# Substitutions in a minibinder against an Acidobacteriota four-helix bundle

The surface that the binder covers on its target, a four-helix bundle protein from Acidobacteriota, consists of nonpolar helical side chains and an adjoining loop, bordered by arginines and a lysine. The binder, 65 residues long, lays its first and third helices against this surface. Structures and binding effects alike are a prediction model's estimates, presumably reasonable but never measured.

Target sequence: MAAPELLERTHVFALAVLRFCRRLPHSPEAREAAAQLRRAANSVRSNYRAARRGRSRAEFQAKLGIVFEEADECAGWLEYLRDGNIRHDPALVEEARALARIFAKAVKTTRANTIRLRNLPSS

Starting binder sequence: PSYDKLLKVLNEAVKLSESKKNGMSDEEVEKAVKEIKDDIREKPKDFSKEDLDTANALIDVFIND

This is the structural model for those sequences.
Amino acid sequence: MAAPELLERTHVFALAVLRFCRRLPHSPEAREAAAQLRRAANSVRSNYRAARRGRSRAEFQAKLGIVFEEADECAGWLEYLRDGNIRHDPALVEEARALARIFAKAVKTTRANTIRLRNLPSS
Amino acid sequence: PSYDKLLKVLNEAVKLSESKKNGMSDEEVEKAVKEIKDDIREKPKDFSKEDLDTANALIDVFIND
Repeated sequence: MAAPELLERTHVFALAVLRFCRRLPHSPEAREAAAQLRRAANSVRSNYRAARRGRSRAEFQAKLGIVFEEADECAGWLEYLRDGNIRHDPALVEEARALARIFAKAVKTTRANTIRLRNLPSS
Repeated sequence: PSYDKLLKVLNEAVKLSESKKNGMSDEEVEKAVKEIKDDIREKPKDFSKEDLDTANALIDVFIND
């Protein structure tokens, strides 16, 4: 099965997180985790969209960095809920980690390539 | 300038990387890489030299992982 386009993939991820949060118990610790998780997942979605419309390479790289950080935060909250025996969705954890790895690598590559190009003679 | 084109390349690189992990042969991967890079090269006004080099680097990084 072909992977969906990243615009759709980040949107679908945020919706999956929303659905996951609706199934959490109403305890204070679960409500706090749900609020943070929803904020982080929506930030993945929105900052990917912002990166598309970046007006400079620095802005593009900064937005991708935020996408990475927020996807990593999503994974952290999902693992916290799993390890706290509150609720576990293994596919959702795997997707958050996959998105974090994708965007970490993309940010690293774009930053490294920019530095290399500045230091090389133009051909 | 919009970064839609670079993000499209990122998406294609990710898609190919996942196909490789799911059993796509080395030969199929090499053919797909060539096709993506050829498509990028055929659209020179959509990429600065820096963005073209970044696009190629993205493909290589995801495939060699």

Each variant carries one or more binder substitutions and is compared with the incumbent, the best design so far.

## 1. L7E, N11W and T54E

The predicted effect of L7E, N11W and T54E on binding is strongly negative. Binder Leu7 rests against target Tyr48, Ala51, Arg52 and Phe60. Glutamate forms polar bonds to Tyr48 and Arg52 but leaves Ala51 and Phe60. Binder Trp11 loses asparagine's hydrogen bond to the target Leu6 backbone, and Glu54 loses threonine's to target Arg57 and Asn113. Any of these losses may contribute.

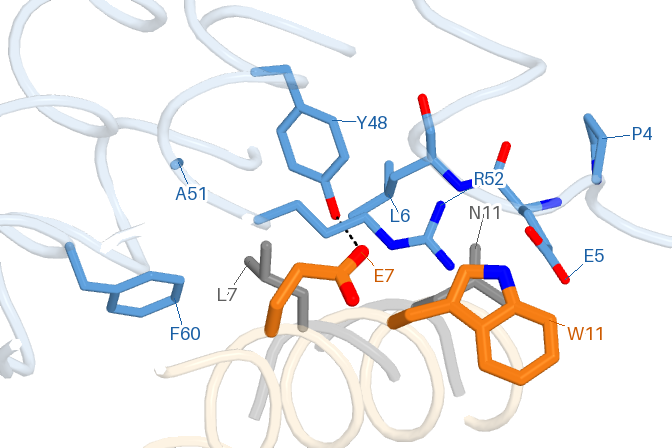
L7E and N11W near target Leu6, Tyr48, Arg52 and Phe60, with old side chains gray, new ones orange and target residues blue. Here and below, any dashes link polar atoms that lie close in one sampled model; the text follows the consensus of the predictions, so the two can differ.

## 2. E18N, E50R and D51R

The variant with E18N, E50R and D51R is predicted to be by far the weaker binder. Salt bridges vanish from binder Glu18 to target Arg9 and from binder Glu50 and Asp51 to target Arg57, and the pose shifts. Charge repulsion at the original site is a plausible cause.

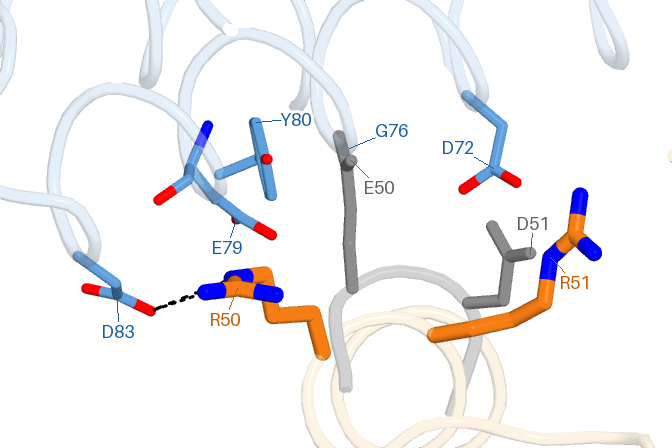
E50R and D51R near target Asp72, Gly76 and Glu79, with the old binder laid onto the new pose.

## 3. E18L, L58V and D65A

One would expect the E18L, L58V and D65A variant to bind much more weakly than the incumbent. The binder's helix 1 loses its salt bridge to target Arg9, and its C-terminus the one to target Lys105. In helix 3, the shorter Val58 keeps target Thr109 but no longer reaches Ala106. These effects cannot be separated.

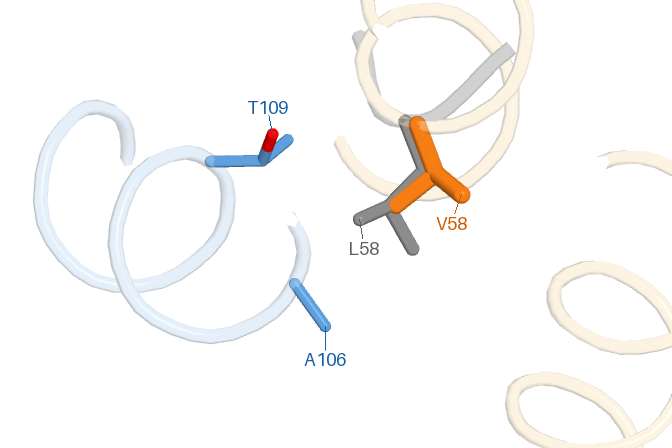
L58V beside target Ala106 and Thr109.

## 4. L10W

Predicted affinity after L10W stands far below the incumbent's. Binder Leu10, in helix 1, nestles against target Leu6 and Ala106. With tryptophan, the model cannot place the binder reliably, which suggests that the indole ring is too large for this space.

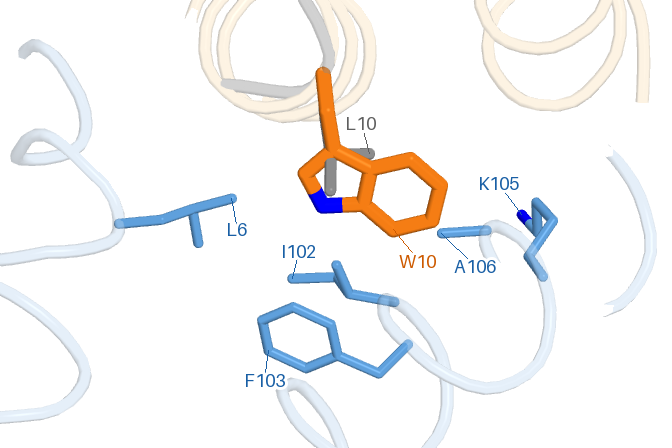
L10W near target Leu6, Phe103 and Ala106, with the variant laid onto the earlier design's pose.

## 5. T54D

Benchmarked against the incumbent, T54D ranks about equally for predicted binding. In helix 3, aspartate turns threonine's hydrogen bond to target Arg57 into a salt bridge and retains target Thr110 and Asn113. Binder Asp53 gains a salt bridge to target Arg116, but binder Glu50 loses its own to Arg57. Gains and losses may cancel, and the starting design remains the incumbent.

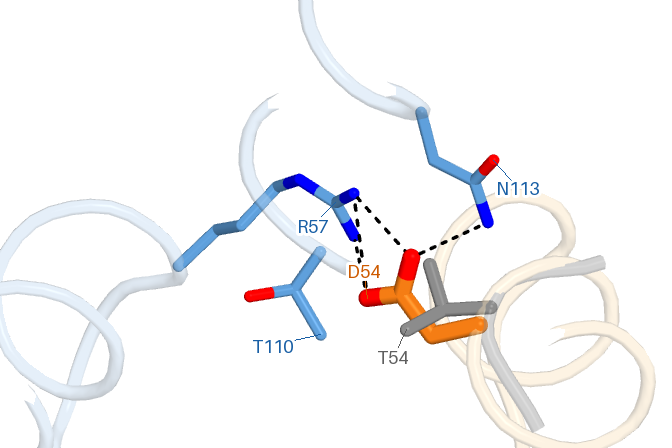
T54D among target Arg57, Thr110 and Asn113.

## 6. L7M

The modelled effect of L7M on binding is negative. Methionine reaches target Leu64 but gives up Ala51, while binder Tyr3 loses touch with target Gly54. A flexible, unbranched chain perhaps fits this patch less snugly than leucine.

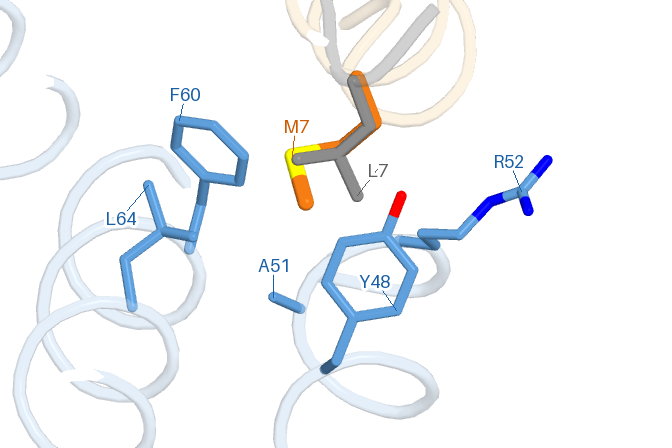
L7M among target Tyr48, Ala51, Phe60 and Leu64.

## 7. L7I, T54D and A57M

Adding L7I, T54D and A57M yields what is predicted to be a much weaker binder. Binder Ile7 loses target Ala51, binder Asp4 loses its salt bridge to target Arg52, and binder Met57 presses against target Thr109, which alanine only grazes. Since T54D alone is about neutral, suspicion falls on isoleucine's altered branching, methionine's bulk or both.

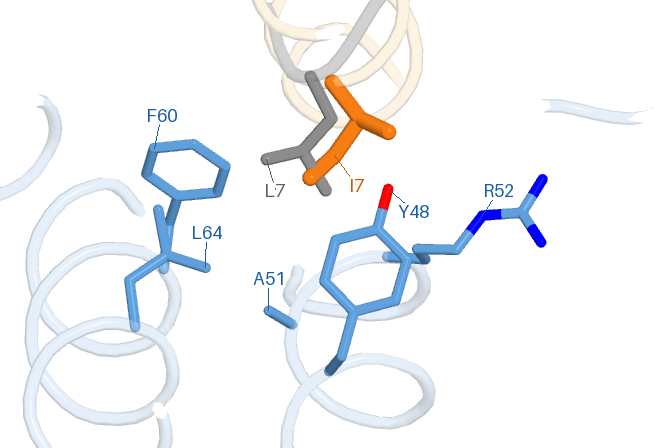
L7I among target Tyr48, Ala51, Arg52 and Phe60.

## 8. D4E, L7Y and L58F

With D4E, L7Y and L58F, one would expect far looser binding. The longer binder Glu4 fails to keep the salt bridge to target Arg52, and binder Tyr7 leaves target Ala51 and Phe60. Binder Phe58 extends its contacts to target Phe60 and Thr110, while binder Asp65 parts from target Lys105. The disruption around helix 1 may be responsible, though no substitution is isolated.

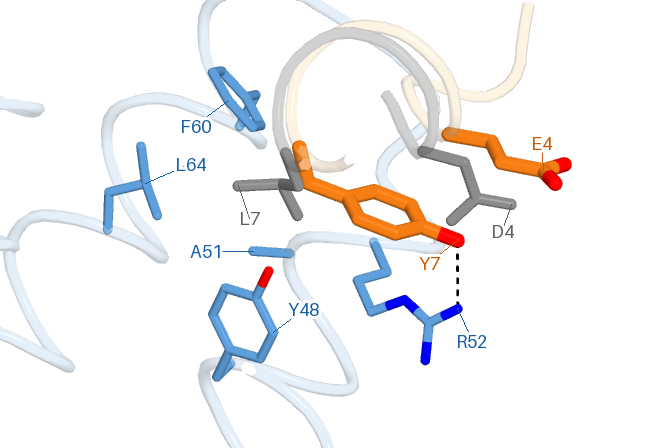
L7Y and D4E near target Tyr48, Arg52 and Phe60.

## 9. F62W

After F62W, computed affinity lies well below that of the incumbent. Late in helix 3, tryptophan meets target Ile102 and Lys105 just as phenylalanine does, so the contacts do not explain the drop.

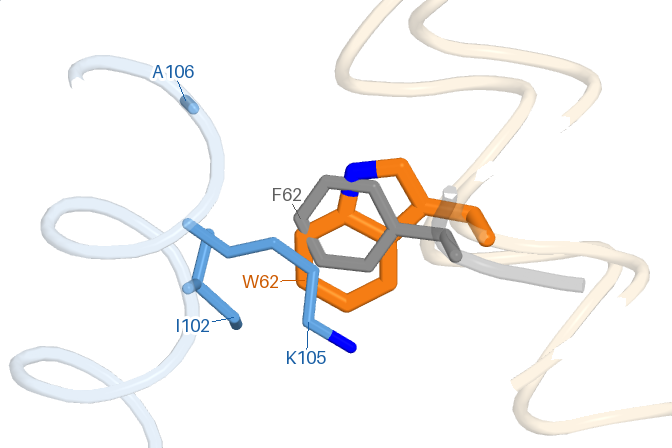
F62W beside target Ile102 and Lys105.

## 10. T54D, A57S and D65N

Set against the incumbent, the T54D, A57S and D65N variant ranks higher for predicted binding. Binder Asp54 again takes over the salt bridge to target Arg57 from binder Glu50. The small hydroxyl of binder Ser57 adds a hydrogen bond to target Asn113, whereas binder Asn65 forfeits the salt bridge to target Lys105. The serine is a plausible contributor, but it is not tested alone. All three substitutions pass into the new incumbent.

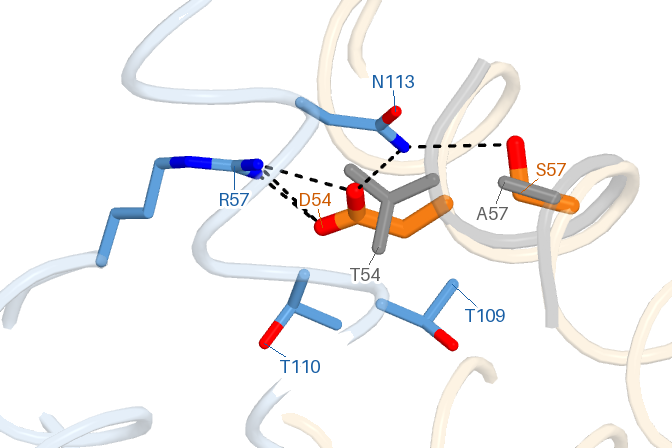
T54D and A57S near target Arg57, Thr110 and Asn113.

## 11. P1V

P1V has a strongly negative predicted effect on binding. The binder's N-terminal proline only brushes target Arg53 and Gly54, and valine brushes Gly54. Such faint contacts leave the result unexplained.

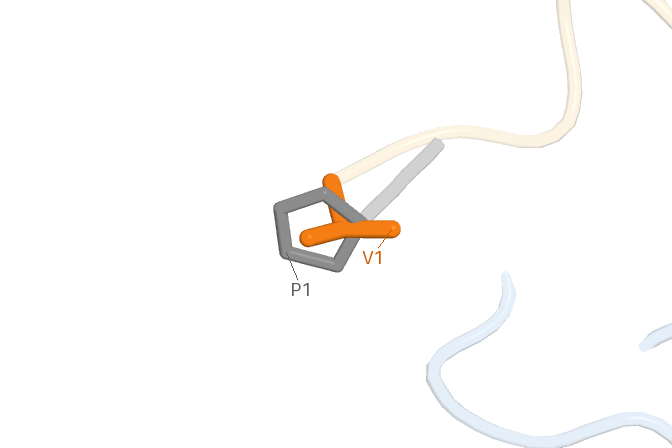
P1V, with no target residue close enough to be drawn.

## 12. N11T

The N11T variant is modelled as neither appreciably stronger nor weaker toward the target. Threonine stays against target Glu5 and Leu6 but loses the hydrogen bond to the latter's backbone, while binder Leu10 gains contact with target Phe103. That bond thus seems dispensable, although the incumbent keeps Asn11.

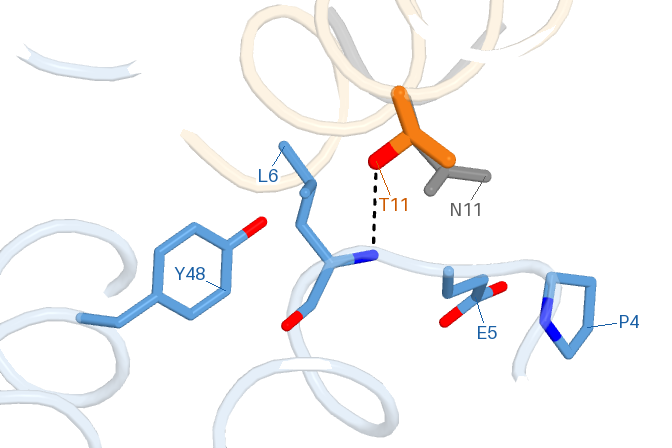
N11T beside target Glu5 and Leu6.

## 13. L7Q, E18D and D53R

The L7Q, E18D and D53R variant would be expected to bind far less tightly. Binder Gln7 hydrogen-bonds to target Tyr48 instead of lying against it, and binder Tyr3 and Asp4 lose their polar bonds to target Arg52. Binder Asp18 preserves the salt bridge to target Arg9, but binder Arg53 loses aspartate's bonds to target Asn113 and Arg116. Both a polar position 7 and the reversed charge are likely liabilities.

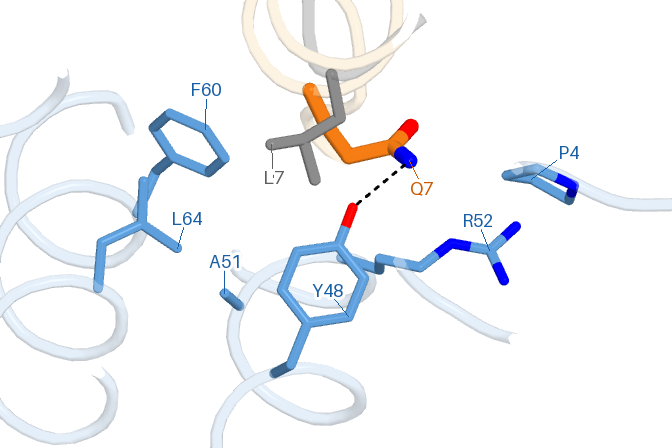
L7Q among target Tyr48, Arg52 and Phe60.

## 14. L10I

Modelled affinity after L10I falls far short of the incumbent's. Isoleucine, branched closer to the backbone, makes only glancing contact with target Leu6 and Ala106. Together with L10W, this suggests that the site requires leucine's shape as well as its size.

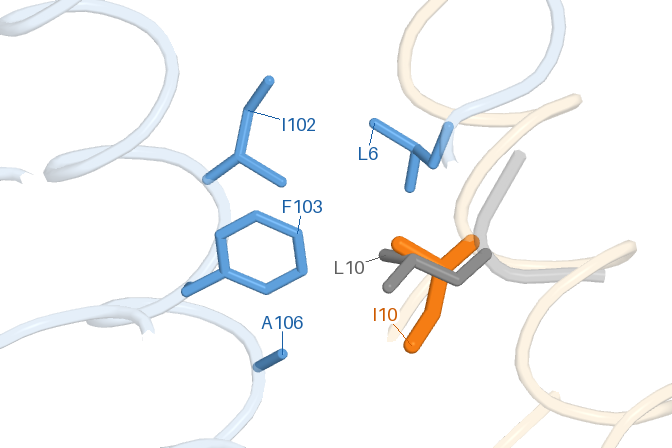
L10I near target Leu6 and Ala106.

## 15. L58F

Compared with the incumbent, L58F ranks higher for computed binding. Phenylalanine keeps leucine's partners, target Ala106 and Thr109, and binder Asp54 gains a hydrogen bond to target Thr110. The broader ring may cover these small residues more fully. The loss in variant 8 therefore probably arises from the accompanying substitutions or the different background. Phe58 joins the incumbent.

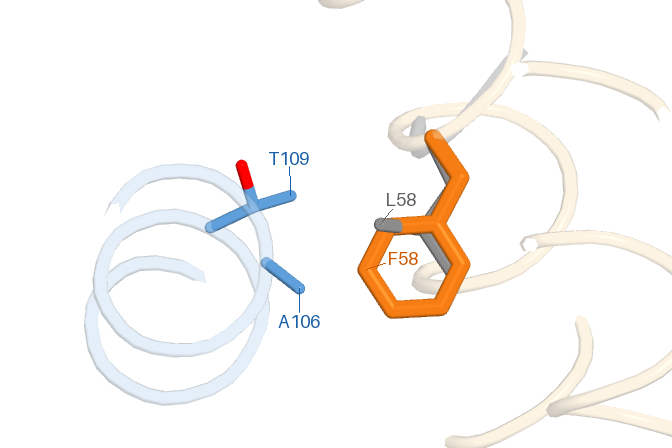
L58F beside target Ala106 and Thr109.

## 16. L6I, V61L and F62Y

Together, L6I, V61L and F62Y have a large negative effect on predicted binding. In helix 1, binder Ile6 largely withdraws from target Phe60. Binder Leu61 keeps valine's contact with target Lys105, while binder Tyr62 trades nonpolar contact with target Ile102 for a hydrogen bond to its backbone. Lost hydrophobic packing is a reasonable explanation, though the blame cannot be apportioned.

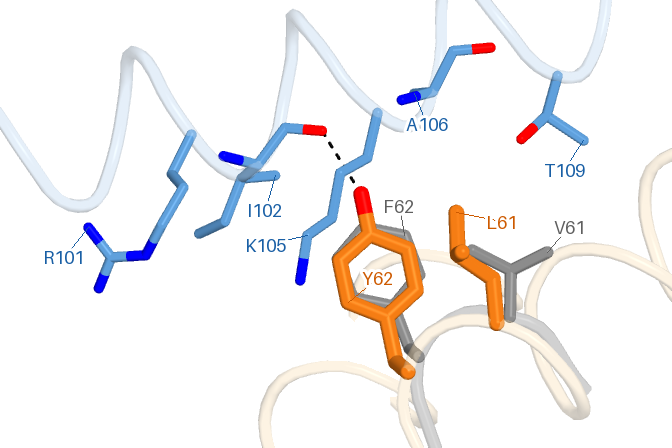
F62Y and V61L near target Ile102 and Lys105.

## 17. D54W

The D54W variant is predicted to be a far weaker binder than the incumbent. Tryptophan lies against target Arg57, Phe60 and Thr110 but abolishes aspartate's salt bridge to Arg57 and hydrogen bonds to target Thr110 and Asn113. Binder Asp53 also loses its bridge to target Arg116. Added bulk apparently cannot replace this polar network.

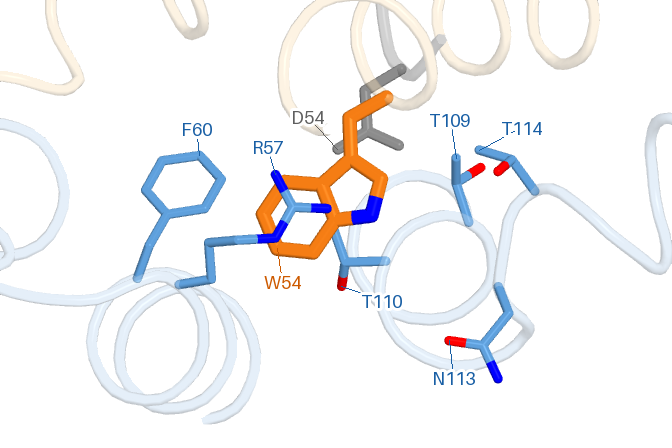
D54W among target Arg57, Phe60, Thr110 and Asn113.

## 18. Y3M

One would expect Y3M to loosen binding greatly. In the binder's N-terminal loop, Tyr3 lies along target Arg52, Gly54, Ser56 and Phe60 and hydrogen-bonds to the backbones of target Arg52 and Arg57. Methionine retains only Gly54 and Phe60. Despite new hydrogen bonds elsewhere, the ring and hydroxyl seem important for anchoring this end.

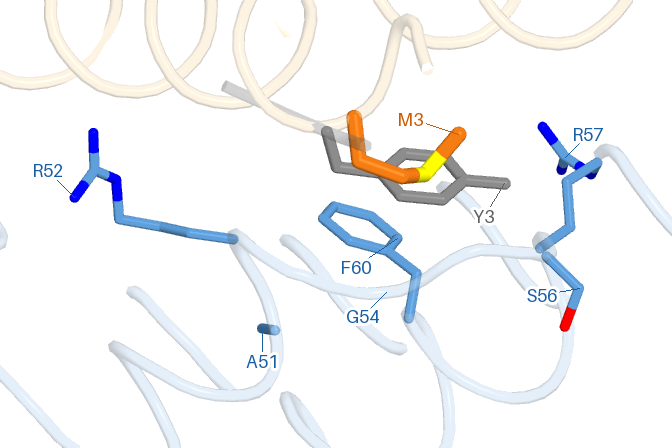
Y3M near target Arg52, Gly54, Arg57 and Phe60.

## The final design and what the target favors

The best design overall is variant 15, carrying T54D, A57S, L58F and D65N. Its interface is confidently modelled, and it is predicted to bind better than the starting design.

Final binder sequence: PSYDKLLKVLNEAVKLSESKKNGMSDEEVEKAVKEIKDDIREKPKDFSKEDLDDANSFIDVFINN

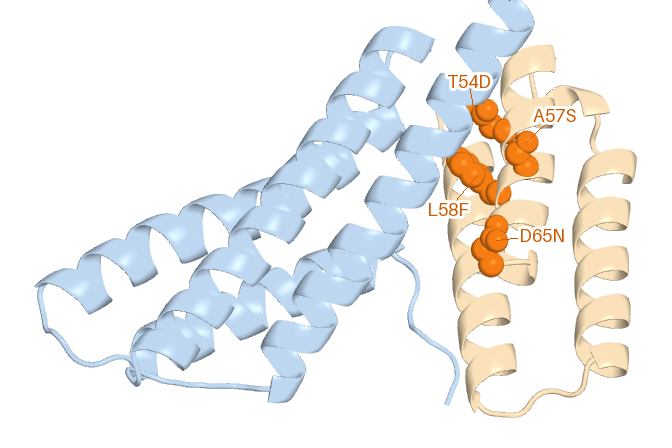
The final complex, with the target pale blue, the binder pale orange and side chains that differ from the start as orange spheres.

The predictions favor closely fitted nonpolar side chains: binder Leu7 against target Tyr48 and Phe60, Leu10 against target Leu6 and Ala106, Phe58 over target Ala106 and Thr109, and Phe62 against target Ile102. At the N-terminus they favor Tyr3 along the target loop and, for unclear reasons, Pro1.

Around this core, they favor acidic binder residues facing target arginines: Asp4 at Arg52, Glu18 at Arg9, Asp51 and Asp54 at Arg57, and Asp53 at Arg116. Much of this evidence comes from combined substitutions, as does the support for a small polar residue at binder position 57. Binder position 11 tolerates threonine, and position 65 need not be charged.

The predictions argue against tryptophan at binder positions 10, 54 and 62, positive charges opposite the target's arginines, and replacing Leu7 or Leu10, even with side chains of similar size.